The target was a collagen-like protein from Bacillus.

Target sequence: MSQANVPNITPNISLTREESVNLILSSIALQELGLAHIINAEGEKIQYALGLLTQSLSPPPTFDQLIQLNKSVQSTLQGAVETEIFLKAKLEAVLQEPTLTGPTGPQGPTGSAGPQGVTGPTGVCTCPCPVIGAFRYTVPGITGPVIAPNEILPYAPLGSSNTPGAFTITTNGCVMVNECGVYKIDVRVQSTENSTFCLSLNGGSPGSLQGGAVCNCGTIYISAFYNLNAGDVVCVYNCGVTSTTLLGAANQGDPISAQSVINFTQICPC

Starting minibinder sequence: PSKSEIEELKKSLKKELRKLIKKRQDMVKIFDDVIAGPIGGENREFYIEVRDELKRIIKYLKKLVKQL

Here is the predicted structure of the unmutated complex.
């Protein structure tokens, strides 16, 4: 067995991090072109089957032949979908790499958290604390509000721990960041039924931001890293095709929890 | 094959085609971001070609769904 490849390990001095990321993007782009050829071939099989179904050919296909063709096409299309999901995850991971923003400083706060450490309530933290924000949507009742397709969840601050001045709630309840950086965004949505929720950036399409879905009563969890600029607005909305009712508690008499929470943690400053 | 059985086969194919259309639309949006941003670099023209091929395939798949 050839040990992983040797030669090309070669003078990596000539590759910057940007060049390496671009090589990975190019590889993914080539795989998309390969998928396109496969999809064209499967489309031609479907069109051939349509001719067999709508135009008389001699001999006409048996039902078993049509089922076998349908199963073959479905299997290949399902494989293409799975490959697409994998490629999307790789591409999103590559695009969210903070190393694309320049050299990383020392492992930032690591060392410095030390000297002053925790100095108690009267002291001042000598290490910079990361920018944090937690926001919730809470409505009284076991079953919360009905959220229609494209409806945004209106958040409010959760407690007093948020970094002062770092976030602003917009009039429709979205969260605007006032400090740029790479953020980890965590979302929880408790739903009573089939539902799909997405993040949006600046009112944009959810294609570049993550979503999540649940079947039946359950909790949607979205976790992702995004490079945000000051003034960027992050919303959570029902990106599904049906309305859903949010859930505040499992049983009558239980304490009501927030139907949704969103947390922002700045991993890297600009 | 009966008319009912043919319609069931068509329904099954439409379902899979619609899944694939959605996933490729998601990929188009990601390539739009790559093209608009600095990451594309000297390969920007290639990524434009790939994104355009994805769009062409989406259009083709939508046509197939209508034909079924």
């Amino acid at each position: 067995m050839s040990q992983a490849n040797v030669p090309n390990i070669t003078p990596n001095i000539s590759l910057t991090r940007e060049e390496s990321v671009n090589l990975i993007l190019s590889s993914i782009a080539l795989q998309e072109l390969g998928l396109a050829h496969i999809i064209n071939a499967e489309g031609e099989k479907i069109q051939y089957a349509l001719g067999l179904l709508t135009q008389s050919l001699s001999p006409p296909p048996t039902f078993d032949q049509l089922i076998q063709l349908n199963k073959s096409v479905q299997s290949t299309l399902q494989g293409a979908v799975e490959t697409e999901i994998f490629l999307k995850a790789k591409l999103e991971a590559v695009l969210q790499e903070p190393t694309l923003t320049g050299p990383t400083g020392p492992q930032g706060p690591t060392g410095s958290a030390g000297p002053q450490g925790v100095t108690g309530p009267t002291g001042v933290c000598t290490c910079p604390c990361p920018v944090i924000g937690a926001f919730r949507y809470t409505v009284p009742g076991i079953t919360g509000p009905v959220i229609a397709p494209n409806e945004i969840l209106p958040y409010a601050p959760l407690g007093s721990s948020n970094t002062p001045g770092a976030f602003t709630i917009t009039t429709n309840g979205c969260v605007m960041v006032n400090e740029c950086g790479v953020y980890k965004i965590d979302v929880r949505v408790q739903s009573t039924e089939n539902s799909t929720f997405c993040l949006s950036l600046n009112g944009g399409s959810p294609g570049s931001l993550q979503g999540g879905a649940v079947c039946n009563c359950g909790t949607i969890y979205i976790s992702a890293f995004y490079n945000l600029n000051a003034g960027d607005v992050v919303c959570v909305y029902n990106c599904g095709v049906t309305s859903t009712t949010l859930l505040g508690a499992a049983n009558q008499g239980d304490p009501i929890s927030a139907q949704s929470v969103i947390n922002f943690t700045q991993i890297c400053p600009c | 094959p009966s008319k009912s059985e043919i319609e069931e086969l068509k329904k099954s194919l439409k379902k899979e085609l619609r899944k694939l259309i959605k996933k490729r639309q998601d990929m188009v949006k990601i390539f739009d971001d790559v093209i608009a941003g600095p990451i594309g670099g000297e390969n920007r023209e290639f990524y434009i070609e790939v994104r355009d091929e994805l769009k062409r395939i989406i259009k083709y798949l939508k046509k197939l769904v209508k034909q079924l």

All structures and binding effects were computed rather than measured, and these predictions may be mistaken.

The first mutant was S12A+N43D+Y60E. Binder Ser12 had hydrogen-bonded to target Gln74, Asn43 to target Asn22 and Ser26, and Tyr60 to target Gln47 and the backbone of Gly43 and Glu44. In predicted binding, the mutant was impaired, and the starting design remained the parent sequence. No reliable complex was obtained; lost hydrogen bonds were a plausible cause, but no single change could be blamed.

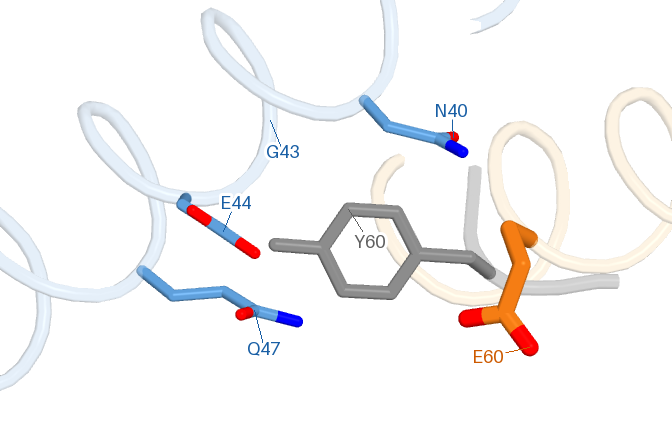
Y60E beside target Gly43, Glu44 and Gln47, with the old side chain gray, the new one orange and target residues blue. Only one of the repeated predictions is pictured each time, with dashes for its possible hydrogen bonds; some don't hold up in repeat predictions, and the text doesn't count them.

L13W replaced a leucine in the binder's first helix that lay against target Asn70 and Val73. The mutant was predicted to gain affinity and became the parent sequence. Trp13 retained the contact with Val73, reached target Ile46 and Ala49, and hydrogen-bonded to Asn70. The indole probably suited this site by combining a broad nonpolar face with a hydrogen-bond donor.

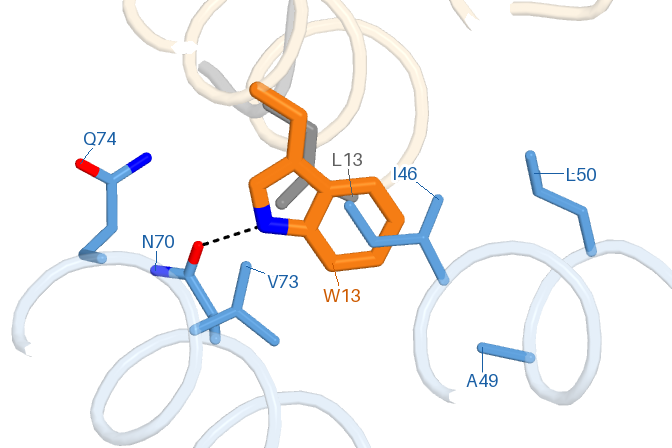
L13W with target Ile46, Ala49, Asn70 and Val73.

V34R+E53V+Q67S altered binder Val34 and Glu53, which rested on target Leu95 and Leu33 respectively, and Gln67, which hydrogen-bonded to target Gln47. The changes rendered the modelled binder far less sticky and were dropped. The mutant could not be placed with confidence, leaving the cause uncertain, although a charge in place of the nonpolar valine may have contributed.

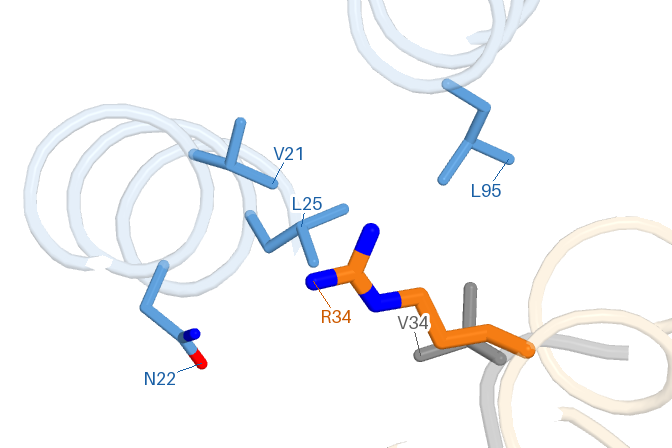
V34R laid onto the earlier design's pose, near target Val21, Leu25 and Leu95.

F46L removed a ring from the second helix that covered target Ser26, Ala29, Leu30 and Leu33. It seemed to leave predicted affinity intact, and the parent sequence was kept. Leucine reached only Ser26 and Ala29, suggesting that the ring's other contacts added little or were offset by new packing further along the helix.

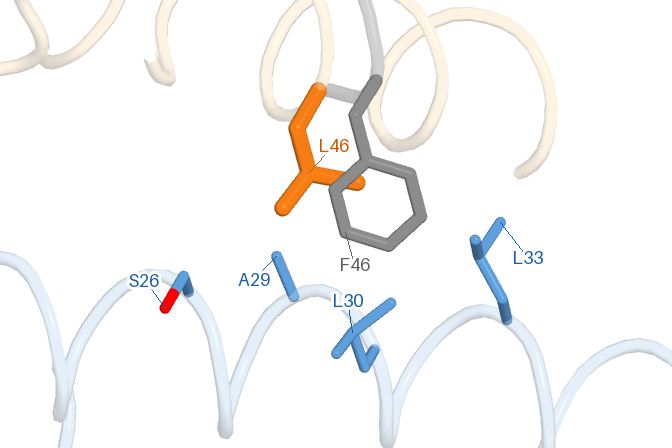
F46L with target Ser26, Ala29, Leu30 and Leu33.

G40H added a side chain to the loop between the binder's helices, where glycine had only grazed target Asn22. The expected result was essentially no change in binding, and it was not adopted. Histidine likewise made only glancing contact, consistent with a peripheral position.

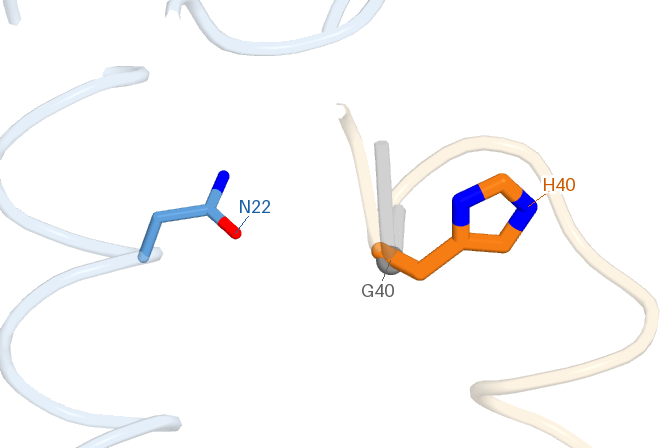
G40H near target Asn22, with the old binder laid onto the new pose.

L20K+I39E+F46E placed charges at three nonpolar binder positions. Leu20 had sat among target Ile39, Ala80 and Val81; the binder's own Ile39 had touched target Leu95 and made a backbone hydrogen bond with Asn22; and Phe46 had covered the patch around target Ala29. Predicted binding was severely impaired, and the parent sequence stood. No dependable pose emerged, plausibly because burying charges against nonpolar surfaces is costly.

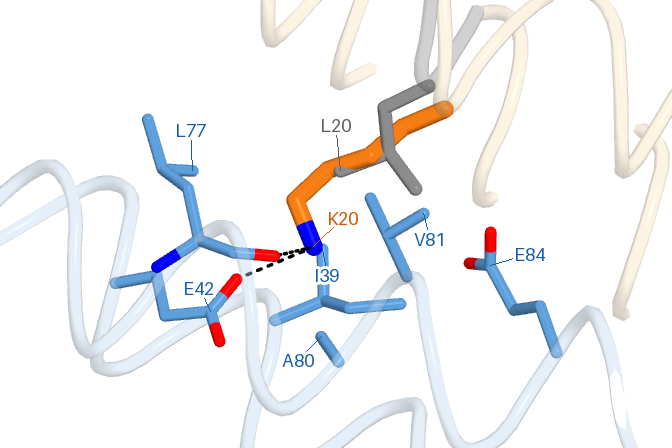
L20K with target Ile39, Ala80, Val81 and Glu84.

W13M replaced the tryptophan that contacted target Ile46, Ala49, Asn70 and Val73. The mutant was predicted to lose affinity, so tryptophan stayed. Methionine touched Ile46 and Asn70 but gave up Ala49, Val73 and the hydrogen bond. Like leucine, it appeared to fill the site less completely than the indole.

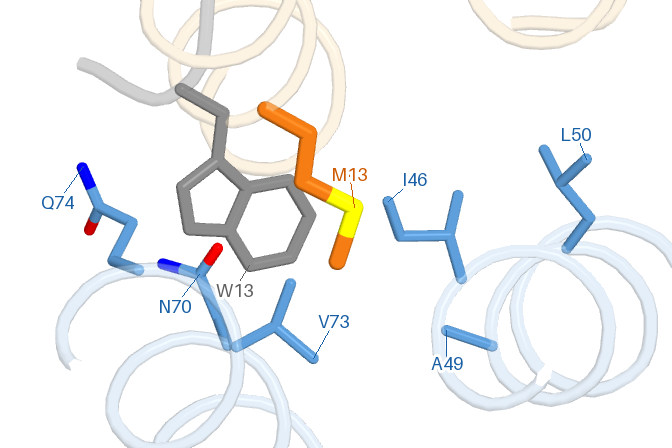
W13M with target Ile46, Ala49, Asn70 and Val73.

L20Y+R24K changed adjacent turns of the first helix, where Leu20 met target Ile39, Ala80 and Val81, and Arg24 formed salt bridges with target Glu32 and Glu84. The pair left the modelled binder about as sticky as before and was not carried forward. Tyr20 contacted target Leu35, Ile39, Ala80 and Glu84, while Lys24 preserved the salt bridges, which may have helped sustain the interface.

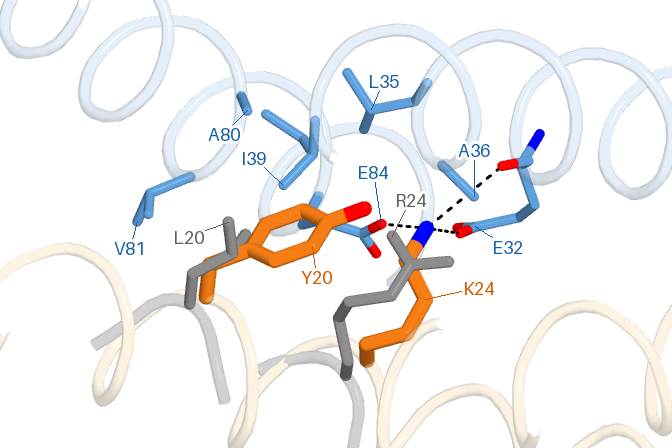
L20Y+R24K with target Glu32, Leu35, Ile39, Ala80 and Glu84.

L20F+L64M+L68F exchanged the same binder Leu20, together with Leu64, which lay on target Gly43, Ile46 and Gln47, and the terminal Leu68, which touched target Leu50. The combination sharply diminished predicted affinity and was discarded. No trustworthy complex was available to explain this, but since all the replacements were nonpolar, shape was a likelier problem than polarity.

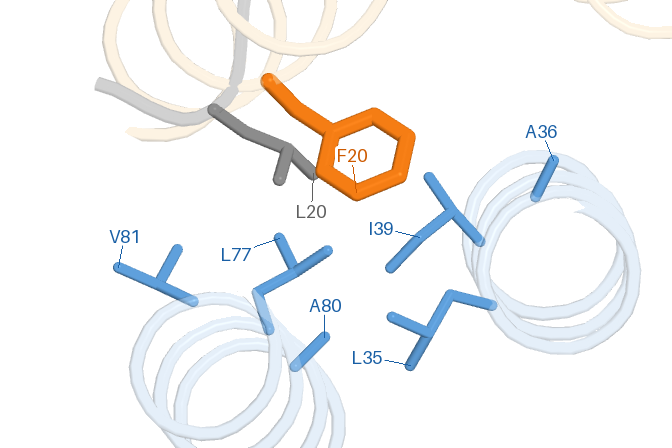
L20F with target Leu35, Ile39, Ala80 and Val81.

L20Y was then made alone, at the leucine facing target Ile39, Ala80 and Val81. The computed result was weaker binding, and leucine was retained. Tyrosine had the same partners, but binder Arg24 lost its packing against target Ile39. The ring may have crowded the arginine, a problem that the smaller lysine could have eased in L20Y+R24K.

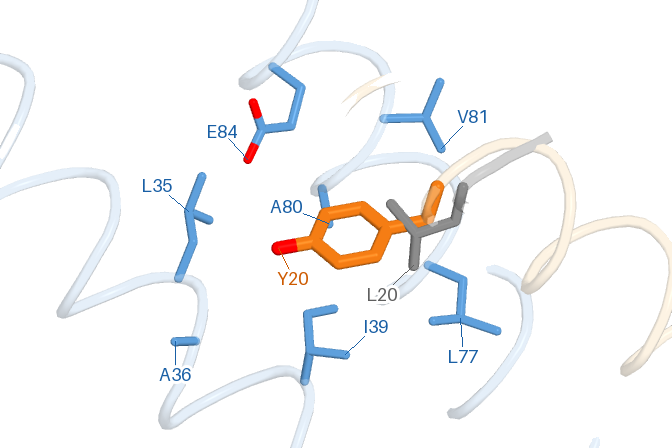
L20Y with target Ile39, Ala80, Val81 and Glu84.

K23L+I30L changed two residues of the first helix: Lys23, which lay against target Glu84 and Ile85, and Ile30, which met target Lys88, Leu91 and Glu92. In predicted binding, the mutant was improved, and it became the parent sequence. Leu23 added target Val81, while Leu30 traded Lys88 for target Leu95. Better coverage of nonpolar surface was the likely reason, although neither change was isolated.

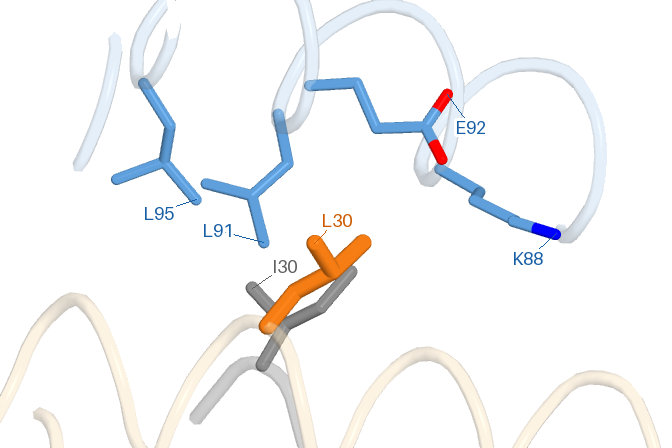
I30L with target Lys88, Leu91, Glu92 and Leu95.

E53D+L61Y fell in the second helix, where Glu53 touched target Leu33 and Ala36, and Leu61 touched target Ile39. The mutant was expected to lose affinity and was set aside. The shorter Asp53 no longer reached Ala36. Tyr61 hydrogen-bonded to the backbone of target Ile39, but binder Trp13, Arg24 and Met27 all lost some packing, suggesting a wider disturbance that outweighed the new bond.

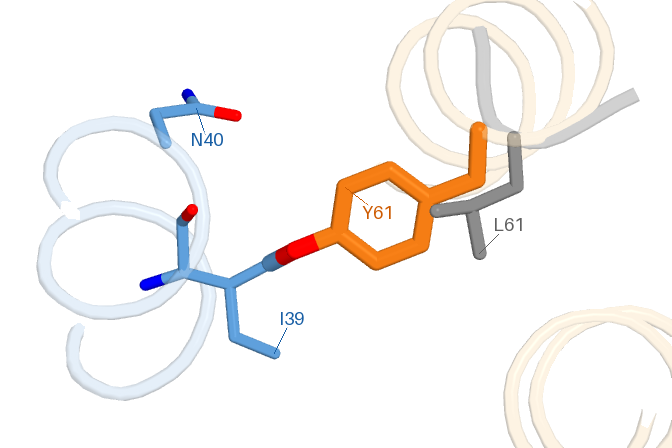
L61Y with target Ile39 and Asn40.

I6L+L20F+Y60Q replaced binder Ile6, which touched target Leu53; Leu20, which faced target Ile39, Ala80 and Val81; and Tyr60, which engaged target Gly43, Glu44 and Gln47. These changes made the modelled binder much less sticky, and the parent sequence was kept. Phe20 additionally reached target Leu35 and Glu84, but binder Arg24 lost packing, and Leu6 and Gln60 scarcely met the target. Both the vacated sites and crowding by the ring may have contributed.

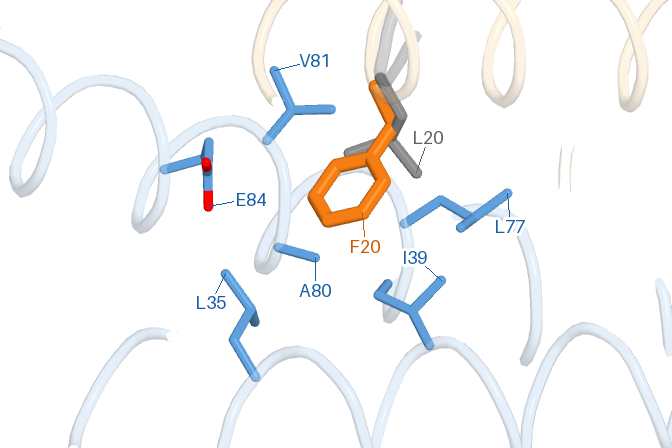
L20F with target Leu35, Ile39, Ala80, Val81 and Glu84.

L9I altered a leucine early in the first helix that rested on target Asn70. It seemed to enhance predicted affinity and was incorporated into the parent sequence. Ile9 kept that contact and also touched target Leu66. Its different branching may have fitted the surface better, though the contacts offered only a thin explanation.

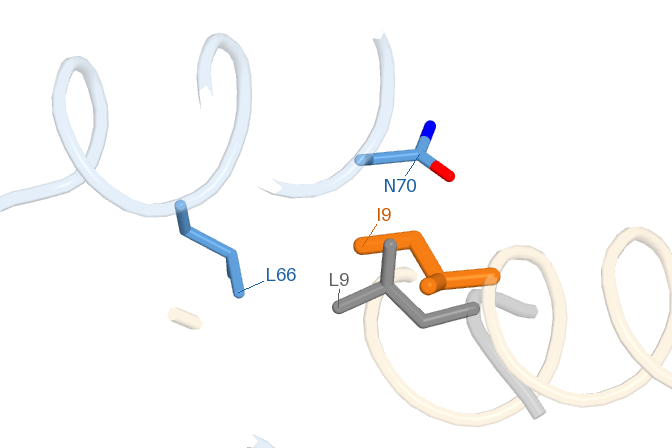
L9I with target Leu66 and Asn70.

E5F+E16W+D33R replaced three acidic residues along the first helix. Glu5 had touched target Phe63, Glu16 had lain on target Leu77 and Gln78, and Asp33 had only brushed target Leu95. The predicted result was an improvement in binding, and the mutant became the parent sequence. Phe5 added target Leu66, Trp16 added target Val81, and Arg33 lay against target Leu95 and Pro154 while hydrogen-bonding to the backbone of Thr171. The larger side chains probably buried more surface, but their individual contributions were not separated.

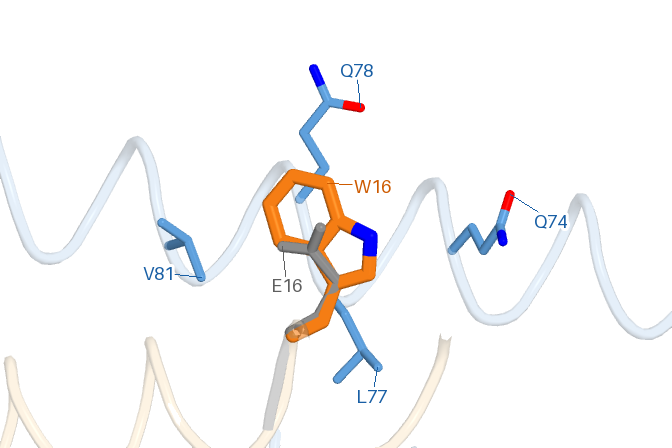
E16W near target Leu77, Gln78 and Val81, with the old binder laid onto the new pose.

V50L enlarged a residue of the second helix that faced target Ala29, Glu32 and Leu33. Predicted binding was essentially unchanged, and valine stayed. Leucine met the same partners while binder Phe46, Tyr47 and Glu53 shed some packing, so the extra bulk apparently brought no net benefit.

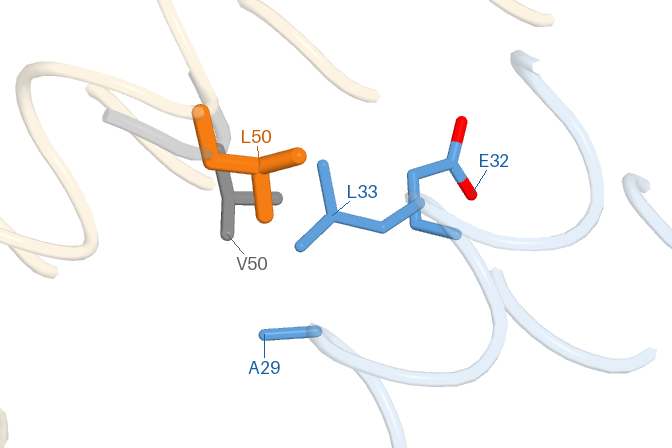
V50L with target Ala29, Glu32 and Leu33.

D32E+K55L changed binder Asp32, which touched Val139 in a target loop, and binder Lys55, which had no consistent partner on the target. The mutant was predicted to keep roughly the affinity of the parent sequence and was not adopted. Neither new residue made lasting contact, suggesting that the interaction with Val139 mattered little.

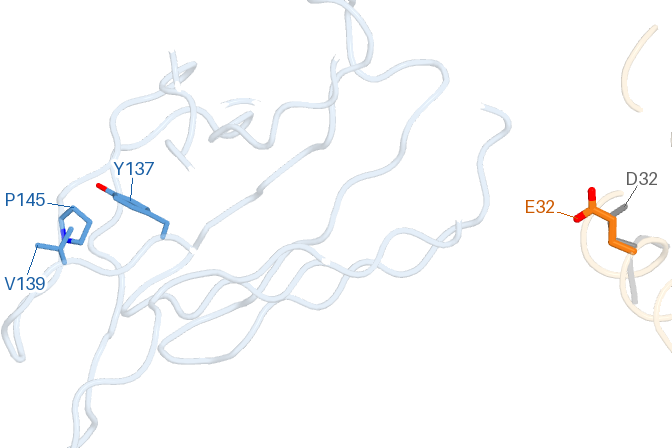
D32E with target Tyr137, Val139 and Pro145.

K55L alone replaced that same unengaged lysine in the second helix. It appeared to leave computed affinity intact, and the parent sequence stood. Leucine also failed to engage the target, so its nonpolar surface presumably went unused.

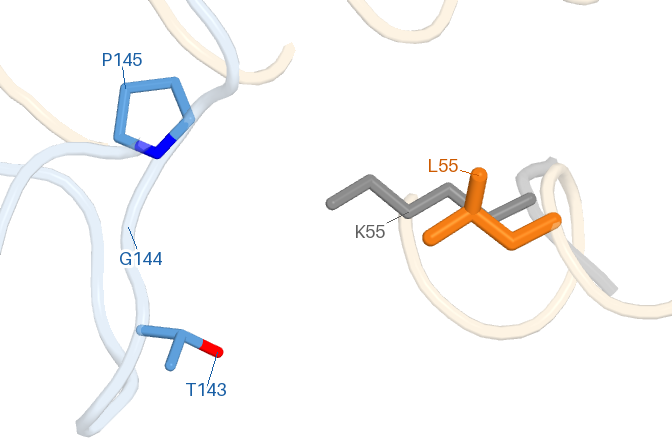
K55L with target Thr143, Gly144 and Pro145.

The best design overall carried E5F+L9I+L13W+E16W+K23L+I30L+D33R. It was predicted to bind far better than the starting design, and its interface was modelled with confidence.

Final sequence: PSKSFIEEIKKSWKKWLRKLIKLRQDMVKLFDRVIAGPIGGENREFYIEVRDELKRIIKYLKKLVKQL

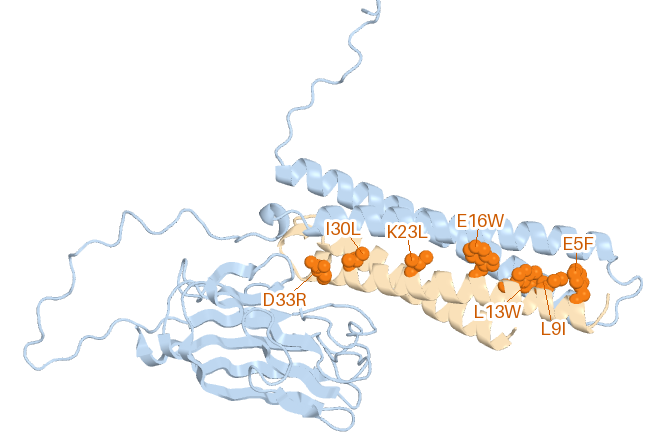
The final complex, with the target pale blue, the binder pale orange and side chains that differ from the start shown as orange spheres.

Taken together, the predictions favored a binder whose two helices laid closely fitted nonpolar side chains along the target's helices. The clearest preferences were at binder position 13, where tryptophan surpassed leucine and methionine; position 9, where isoleucine surpassed leucine; and position 20, where no mutant improved on leucine against target Ile39, Ala80 and Val81. Binder Leu23 and Leu30 were favored as a pair, and Phe5, Trp16 and Arg33 as a group. The best design also kept a positive charge at position 24, between target Glu32 and Glu84, and a hydrogen-bonding tyrosine at position 60, beside target Gln47, although neither position was tested alone.

The predictions disfavored tyrosine at binder position 20 next to Arg24. They also disfavored combinations that put phenylalanine at 20, charged the nonpolar positions 20, 34, 39 and 46, removed Tyr60, or paired a shorter residue at 53 with a ring at 61. Histidine at 40, glutamate at 32 and leucine at 46, 50 or 55 were tolerated without predicted gain.